# Mutating a minibinder against an Alcaligenes DUF2946 protein

The starting design was a 77-residue minibinder directed at a DUF2946 domain-containing protein from Alcaligenes, shown here as a sequence that may be only one domain of it. Everything said here about structure and binding comes from computational prediction, not measurement.

Target sequence: MDAAVMDAMKKWPNVPAVSGYISLDQSGHWRHHPAGDANQHPGKVGERIAHQGLLAFFNRNYQADEQGRWFIQNGPQRVYVRLDAAPLIVSLAQDQAHLQDHTGRPVETIQAWYISAEGRLYLRTSAGPALLAGRDVPALLEQLRTDQHGLESLDLEQAQRSEGWSLPAYPQACSLTVWSSCVSPAEELAYIVLPEPDPI

Starting binder: SDRLIYVLNLDGVTFHLEAAPGQPARPNLFPRFVSALQRLERSGIELAAGDEIRVVFDGDAVYFYRADDNRLIARFR

Predicted starting complex, target first:
Amino acid sequence: MDAAVMDAMKKWPNVPAVSGYISLDQSGHWRHHPAGDANQHPGKVGERIAHQGLLAFFNRNYQADEQGRWFIQNGPQRVYVRLDAAPLIVSLAQDQAHLQDHTGRPVETIQAWYISAEGRLYLRTSAGPALLAGRDVPALLEQLRTDQHGLESLDLEQAQRSEGWSLPAYPQACSLTVWSSCVSPAEELAYIVLPEPDPI
Amino acid sequence: SDRLIYVLNLDGVTFHLEAAPGQPARPNLFPRFVSALQRLERSGIELAAGDEIRVVFDGDAVYFYRADDNRLIARFR
């Protein structure tokens, strides 16, 4: 209830932000780390959050600050999220044509595509940087093309950028960049994988 | 208690997060609530829309009570 949440916030107005308790994995699953040590142990997966009310709460309160730190807004408290791959994990919707993110929101626009050296498919969306879920990569690659050719025309071992790429459901064309192995997706797409609160 | 810190509504269930008397409010209470709620769900205890639950943090322990009659539902350490 909005009024009850606002009332509680007034009773504890100086709630410090926290980090290290929540992570988002590369499949789009929310994970928790009871010891609060997720940022010190980036290889630890955490326990999957399965409670539907918590998932809905996380999904509707998830956002970024201007520094590229992603967090869950819990009333006055920011709960910073460790990102195992990207801040948004997108997948094909039931129509097998449109994309939706892990919070259940549709992807409205696609601004750019990226292929990492490991074969991951990243994108910029109007909602932020994203990774395509691995299970949907084959189907998505069959749809992603220019007027002239599909991805089979690219040498994926050569760093390059080309224009004119679109999907049938997203016809506005945009760039596709093949990254070299030295590129950090987080640096290139401006998000922080191990976010921490500002110092007090 | 007058140590009420948070009120959350999750799928129509209202949770009142409280620190026990003599306990300071701590910034990790919400993360601890997340963990405790996961444990409550795994225990098979079902809550329904409209339920009001007190969640009391007392040292390392977390207690769940029904708010209407203060019946203890669960305790986790």

The binder met the target with its first strand, its first helix and nearby loops. On the strand, Ile5 and Tyr6 lay against target Trp12, while Leu8 and Leu10 met target Phe57. Loop residues Pro27 and Asn28 rested on target Pro16 and Tyr21, respectively. From the helix, Phe30 reached target Phe57, Phe58, Asn74 and Val79, Val34 and Leu37 covered target Leu54, and Gln38 hydrogen-bonded to the backbone of a target loop.

Each candidate carried one or more binder mutations and was compared with the parent, meaning the best design up to that point.

## 1. D11E

Binder Asp11, in a loop, sat against target Gly53 and hydrogen-bonded to its backbone. The D11E candidate was built from the starting design and was predicted to bind neither more nor less strongly.

Glu11 kept both interactions and also reached target Gln52, while binder Tyr6 lost contact with target Trp12. Either acid seemed to fit, and the parent stayed.

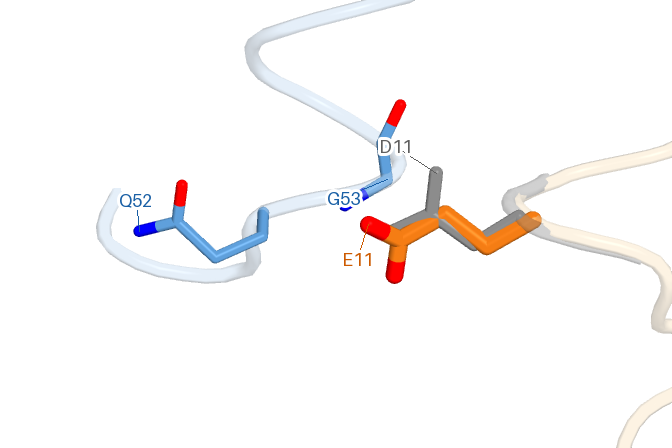
D11E beside target Gln52 and Gly53, with the old side chain in gray, the new one in orange and target residues in blue. These views use one predicted model apiece and draw its polar contacts as dashes; a bond that most other predictions lack is treated as absent in the text.

## 2. R26V, L37Q and R42K

Binder Leu37, on the helix, lay against target His51 and Leu54. Arg26 only grazed target Trp12, as Arg42 did target Glu47. Given R26V, L37Q and R42K, the model expected greatly diminished binding.

It could not place this candidate reliably, and the parent was kept. A polar glutamine may have been a poor cover for target Leu54, though the mutations were not separated.

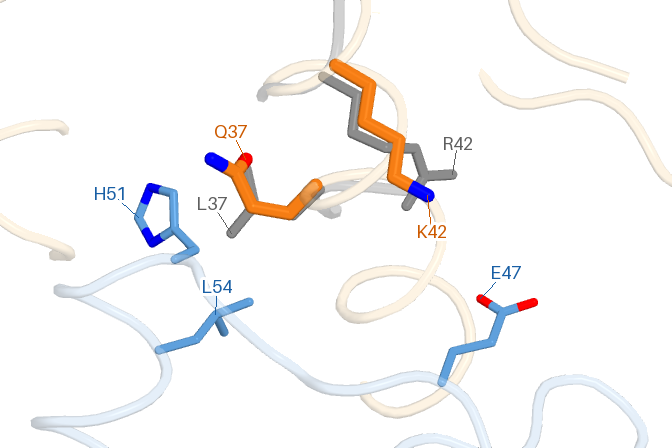
L37Q and R42K with target Glu47, His51 and Leu54.

## 3. Y6Q

Binder Tyr6, on the first strand, leaned on target Trp12 and hydrogen-bonded to target Gln77. The Y6Q candidate showed better predicted binding and became the parent.

Gln6 touched target Ala8 and hydrogen-bonded to target Asn74 instead. A flexible amide can both donate and accept hydrogen bonds, and it may have suited this partly polar spot better than a rigid ring.

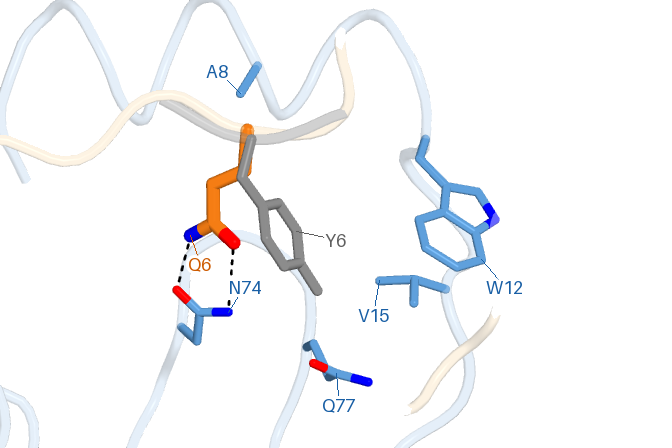
Y6Q among target Ala8, Trp12, Val15, Asn74 and Gln77.

## 4. I5Y, L10N and S35N

Binder Leu10 nestled against Gly53, Leu54 and Phe57 of a target helix. Ile5 now only brushed target Ala8 and Trp12, and Ser35 touched target His32. Built from the Y6Q parent, the I5Y, L10N and S35N candidate was predicted to be much the weaker binder.

No dependable complex emerged, so it was dropped. Asparagine facing a nonpolar surface at position 10 was a plausible cause, but the other mutations could have contributed.

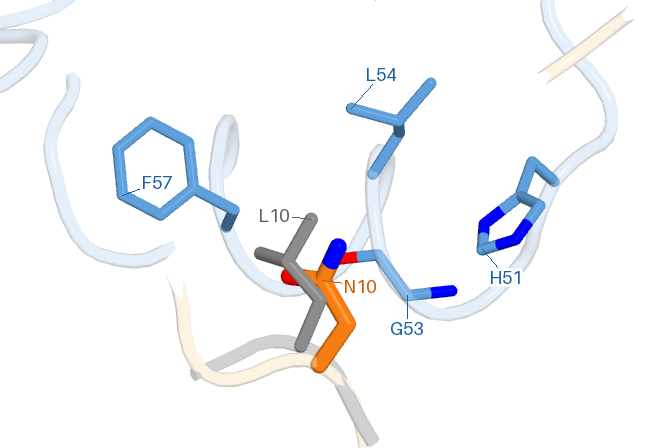
L10N with target His51, Gly53, Leu54 and Phe57.

## 5. F30N, Q38R and E41D

These mutations all fell on the binder helix. Phe30 contacted target Phe57, Phe58, Asn74 and Val79. Gln38 touched target Ile49 and hydrogen-bonded to the backbone of target Arg48 and His51, and Glu41 rested on that histidine. With F30N, Q38R and E41D, binding was expected to fall sharply.

The candidate's position was uncertain, and the parent stood. Removing an aromatic anchor and a hydrogen-bonding amide together may have loosened the helix at separate points.

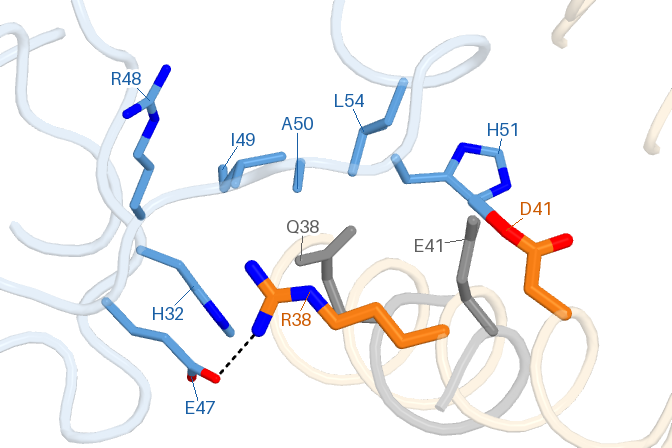
Q38R and E41D near target His32, Arg48, Ile49, Ala50 and His51.

## 6. S1Q, V7I and P27V

Binder Ser1 skimmed target Lys11, and Val7 lightly met target Ala4, Val5 and Ala8. Pro27 lay on target Pro16, its backbone hydrogen-bonded to target Gln77. The S1Q, V7I and P27V candidate showed essentially unchanged predicted binding and was not adopted.

Gln1 made no lasting contact, while Ile7 settled against target Ala4 and Val5. Val27 added target Val18 and kept proline's interactions, as a backbone hydrogen bond need not depend on the side chain. The extra nonpolar contact brought no evident net gain.

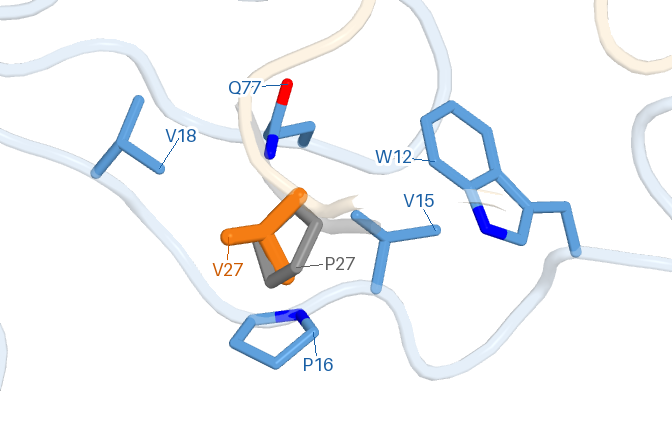
P27V with target Pro16, Val18 and Gln77.

## 7. Q6N, V7W and Q38S

Binder Gln6 touched target Ala8 and hydrogen-bonded to target Asn74, Val7 grazed target Ala4, Val5 and Ala8, and Gln38 held the target loop at Arg48, Ile49 and His51. The candidate made with Q6N, V7W and Q38S was a far weaker binder in the prediction.

Lacking a trustworthy placement, it was set aside. The shorter residues may have fallen short of the glutamines' partners, or tryptophan may have crowded the strand.

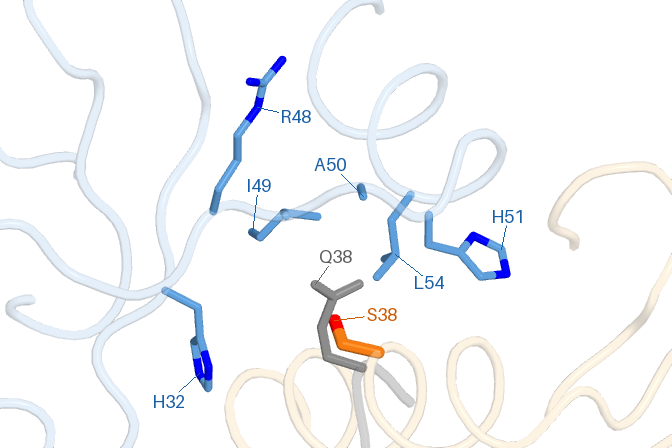
Q38S near target Arg48, Ile49, Ala50 and His51.

## 8. P31L, R71E and F76Y

Binder Pro31, on the helix, touched target Tyr21, whereas Arg71 and Phe76 had no consistent target contact. Given P31L, R71E and F76Y, the model expected improved binding, and all three were carried into the new parent.

Leu31 kept target Tyr21 and extended to target Ile22 and Val79, while Glu71 and Tyr76 stayed clear of the interface. Fuller coverage of this hydrophobic patch was the most visible explanation, although P31L was never tested alone.

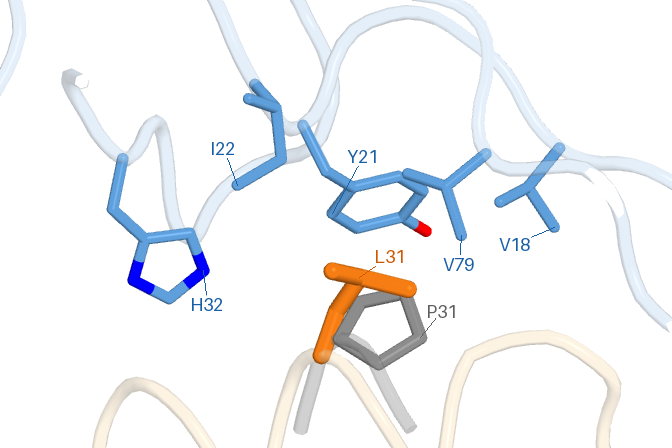
P31L among target Val18, Tyr21, Ile22, His32 and Val79.

## 9. N9Y, P27I and L31H

Binder Asn9 lay just within reach of target Arg60, Pro27 met target Pro16 and Gln77, and Leu31 covered target Tyr21, Ile22 and Val79. The N9Y, P27I and L31H candidate showed much poorer predicted binding.

Its docking was unresolved, and the parent remained. Histidine may have been too polar for the patch under position 31, but the added bulk at positions 9 and 27 could also have mattered.

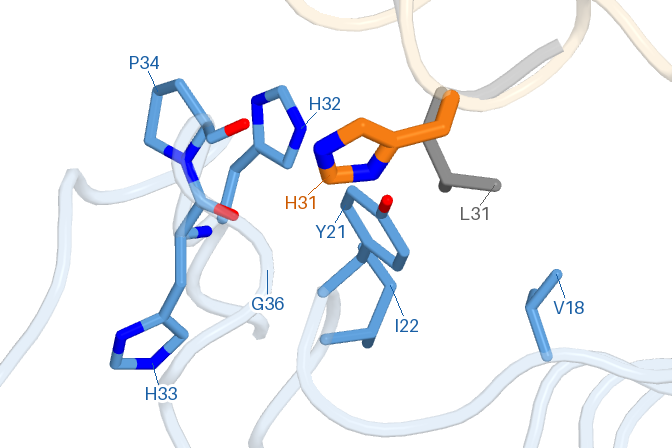
L31H, laid onto the parent's pose, near target Val18, Tyr21, Ile22 and His32.

## 10. I5L

In this parent, binder Ile5 rested on target Trp12. The I5L candidate built from it was modelled as neither a stronger nor a weaker binder.

Leu5 made only glancing contact with target Ala8 and Trp12. Similar size and hydrophobicity probably made it an adequate substitute, but Ile5 was retained.

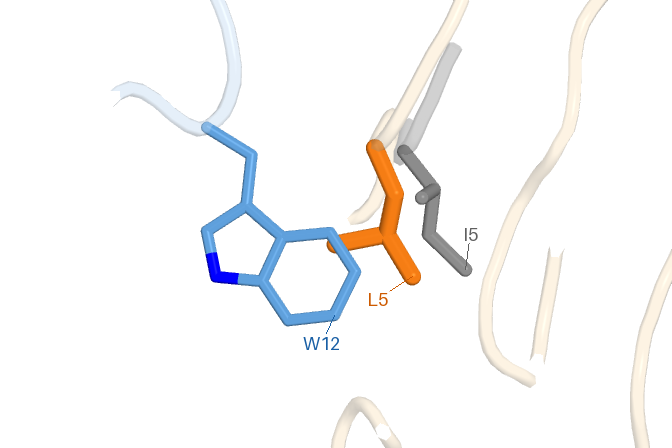
I5L beside target Trp12.

## 11. L8M, F30W and L31S

Binder Leu8 touched target Phe57, Phe30 met target Phe57, Phe58 and Asn74, and Leu31 lay over target Tyr21, Ile22 and Val79. With L8M, F30W and L31S, the model expected diminished binding, so the parent was kept.

Met8 still met target Phe57. Trp30 left that ring but contacted target Ile22, Phe58 and Val79 and hydrogen-bonded to target Asn74. Ser31 kept target Tyr21 and hydrogen-bonded to target His32, giving up leucine's other partners. Elsewhere, binder Leu4 reached target Lys11, and the backbone of binder Asn9 bonded to target Arg60. These new interactions may not have repaid the loss of leucine's nonpolar bulk or the shifted aromatic contact.

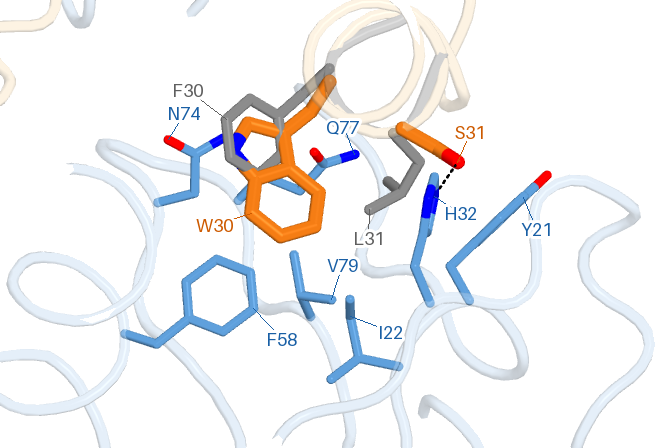
F30W and L31S with target Tyr21, Ile22, His32, Phe58, Asn74 and Val79.

## 12. I5A

This mutation returned to binder Ile5, the strand residue lying on target Trp12. The I5A candidate showed poorer predicted binding and was not kept.

Ala5 scarcely reached the tryptophan, suggesting that a methyl group offered too little hydrophobic surface. Leucine had also touched only lightly without penalty, so contacts alone did not explain the difference. Side-chain bulk may also have supported the strand.

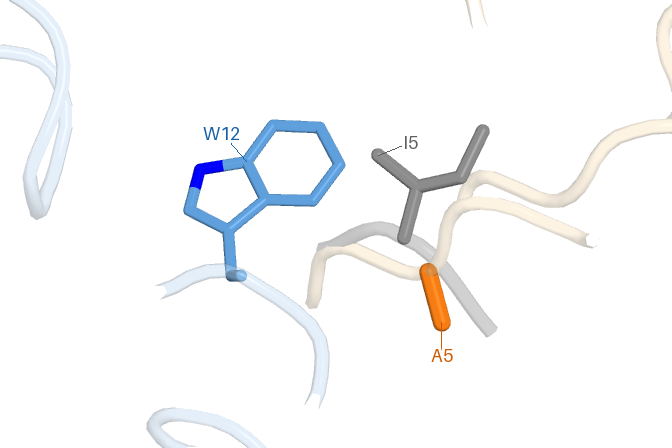
I5A beside target Trp12.

## 13. D11E

Binder Asp11 now touched target Gly53 without its original hydrogen bond. Rebuilt on the current parent, the D11E candidate was predicted to bind about as strongly as that parent.

Glu11 again contacted target Gln52 and Gly53, and binder Glu41 gained a hydrogen bond to the backbone of target His51. The acid's length apparently mattered little in either background, and Asp11 stayed.

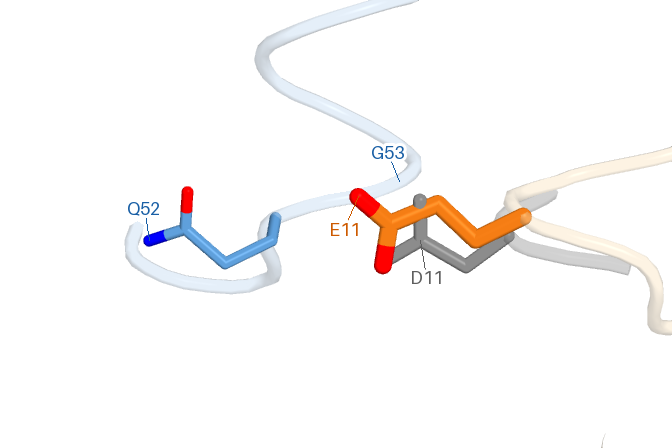
D11E with target Gln52 and Gly53.

## 14. V34R

Binder Val34, on the helix, sat against target His32 and Leu54. Given V34R, the model expected severely diminished binding.

It found no convincing arrangement for the complex, and the parent stood. Here the loss could be assigned to a single mutation. A long, charged arginine probably could neither fit the space valine filled nor stay hydrated there.

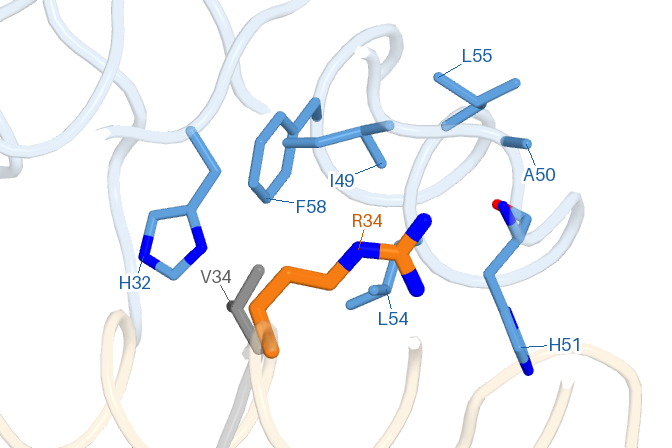
V34R, laid onto the parent's pose, among target His32, Ile49, His51, Leu54 and Phe58.

## 15. R26K

Binder Arg26, in a loop, made only fleeting contact with target Trp12. The R26K candidate showed about the same predicted binding, leaving the parent in place.

Lys26 had no persistent target partner. The swap preserved the positive charge at a peripheral position, where there was probably little to lose.

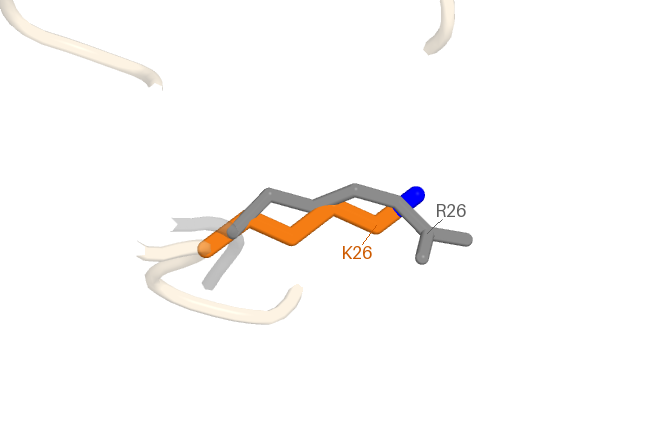
Close-up of R26K, with no target residue near enough to be drawn.

## 16. L10V, N28Q and L37R

Binder Leu10 covered target Gly53, Leu54 and Phe57, Asn28 touched target Tyr21, and Leu37 met target His51 and Leu54. The candidate built with L10V, N28Q and L37R was computed to be by far the weaker binder.

It could not be positioned with any certainty and was discarded. Shortening one leucine and replacing the other with a charge may have spoiled the packing around target Leu54, though no mutation was isolated.

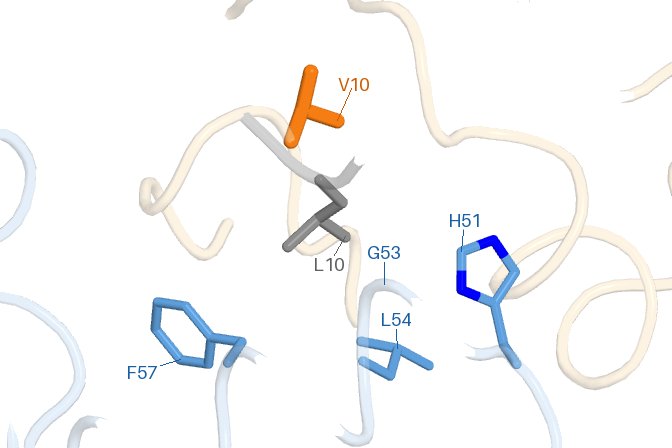
L10V, laid onto the parent's pose, with target His51, Gly53, Leu54 and Phe57.

## 17. D11Q, F30Q and V34S

Binder Asp11 touched target Gly53, Phe30 contacted target Phe57, Phe58 and Asn74, and Val34 met target His32 and Leu54. With D11Q, F30Q and V34S, predicted binding dropped steeply.

No reliable binding mode appeared, and the parent was retained. Making successive turns of the helix polar probably stripped away its hydrophobic face, although losing the charge at position 11 could not be ruled out.

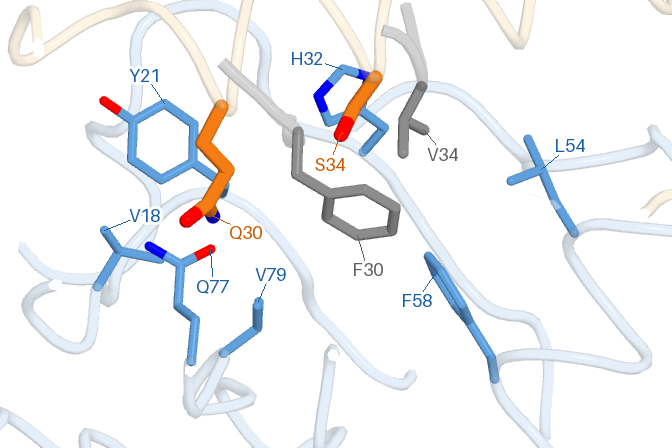
F30Q and V34S, laid onto the parent's pose, near target Tyr21, His32, Leu54, Phe58 and Val79.

## 18. L8I, L31F and L37I

Binder Leu8 met target Phe57, Leu31 covered target Tyr21, Ile22 and Val79, and Leu37 lay against target His51 and Leu54. The L8I, L31F and L37I candidate showed poorer predicted binding and was not adopted.

Each new residue kept the old partners, Phe31 added target Val18, and the backbone of binder Asn9 hydrogen-bonded to target Arg60. However, binder Gln38 lost its hydrogen bonds to the backbone of target Arg48 and His51. The altered shapes may have nudged the helix away from that loop.

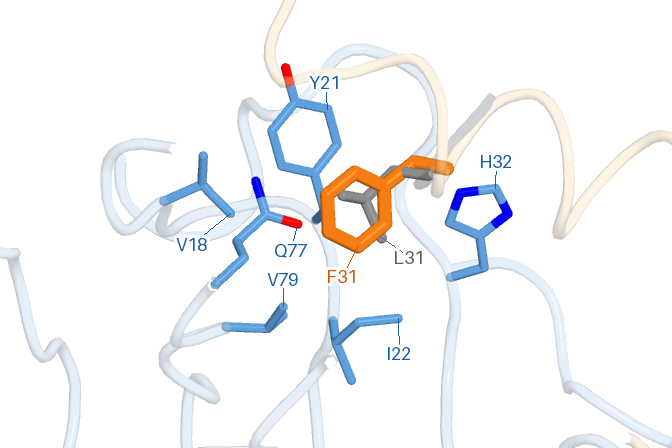
L31F among target Val18, Tyr21, Ile22, His32 and Val79.

## The resulting design

The best design was candidate 8, carrying Y6Q, P31L, R71E and F76Y. It was predicted to bind far better than the starting design, with a confidently modelled interface.

Final binder: SDRLIQVLNLDGVTFHLEAAPGQPARPNLFLRFVSALQRLERSGIELAAGDEIRVVFDGDAVYFYRADDNELIARYR

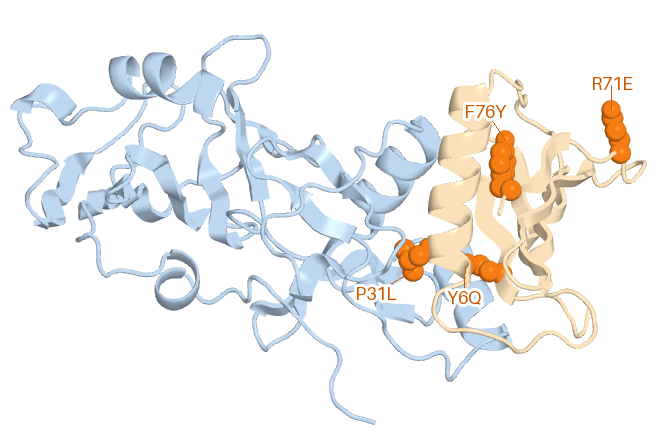
The whole final complex, with the target in pale blue, the binder in pale orange and side chains that differ from the start as orange spheres.

## What the predictions favored

The predictions favored a closely fitted hydrophobic face. Binder Leu8, Leu10, Phe30, Val34 and Leu37 covered the target helix bearing Leu54, Phe57 and Phe58, while Leu31 reached target Tyr21, Ile22 and Val79. Single mutations supported a compact, uncharged residue at position 34 and isoleucine or leucine, rather than alanine, at position 5 beside target Trp12. The other nonpolar preferences were inferred from combined mutations.

Around that face, the predictions favored glutamines able to reach polar partners: binder Gln6 for target Asn74 and, less directly tested, binder Gln38 for the backbone of target Arg48, Ala50 and His51. Conservative swaps at positions 11 and 26 made little difference.

The main thing to avoid was polarity or charge on the hydrophobic face, since every candidate introducing it at position 10, 30, 31, 34 or 37 was predicted to bind more weakly. Larger rings and additional contacts were no guarantee of better predicted binding, particularly when existing hydrogen bonds were lost.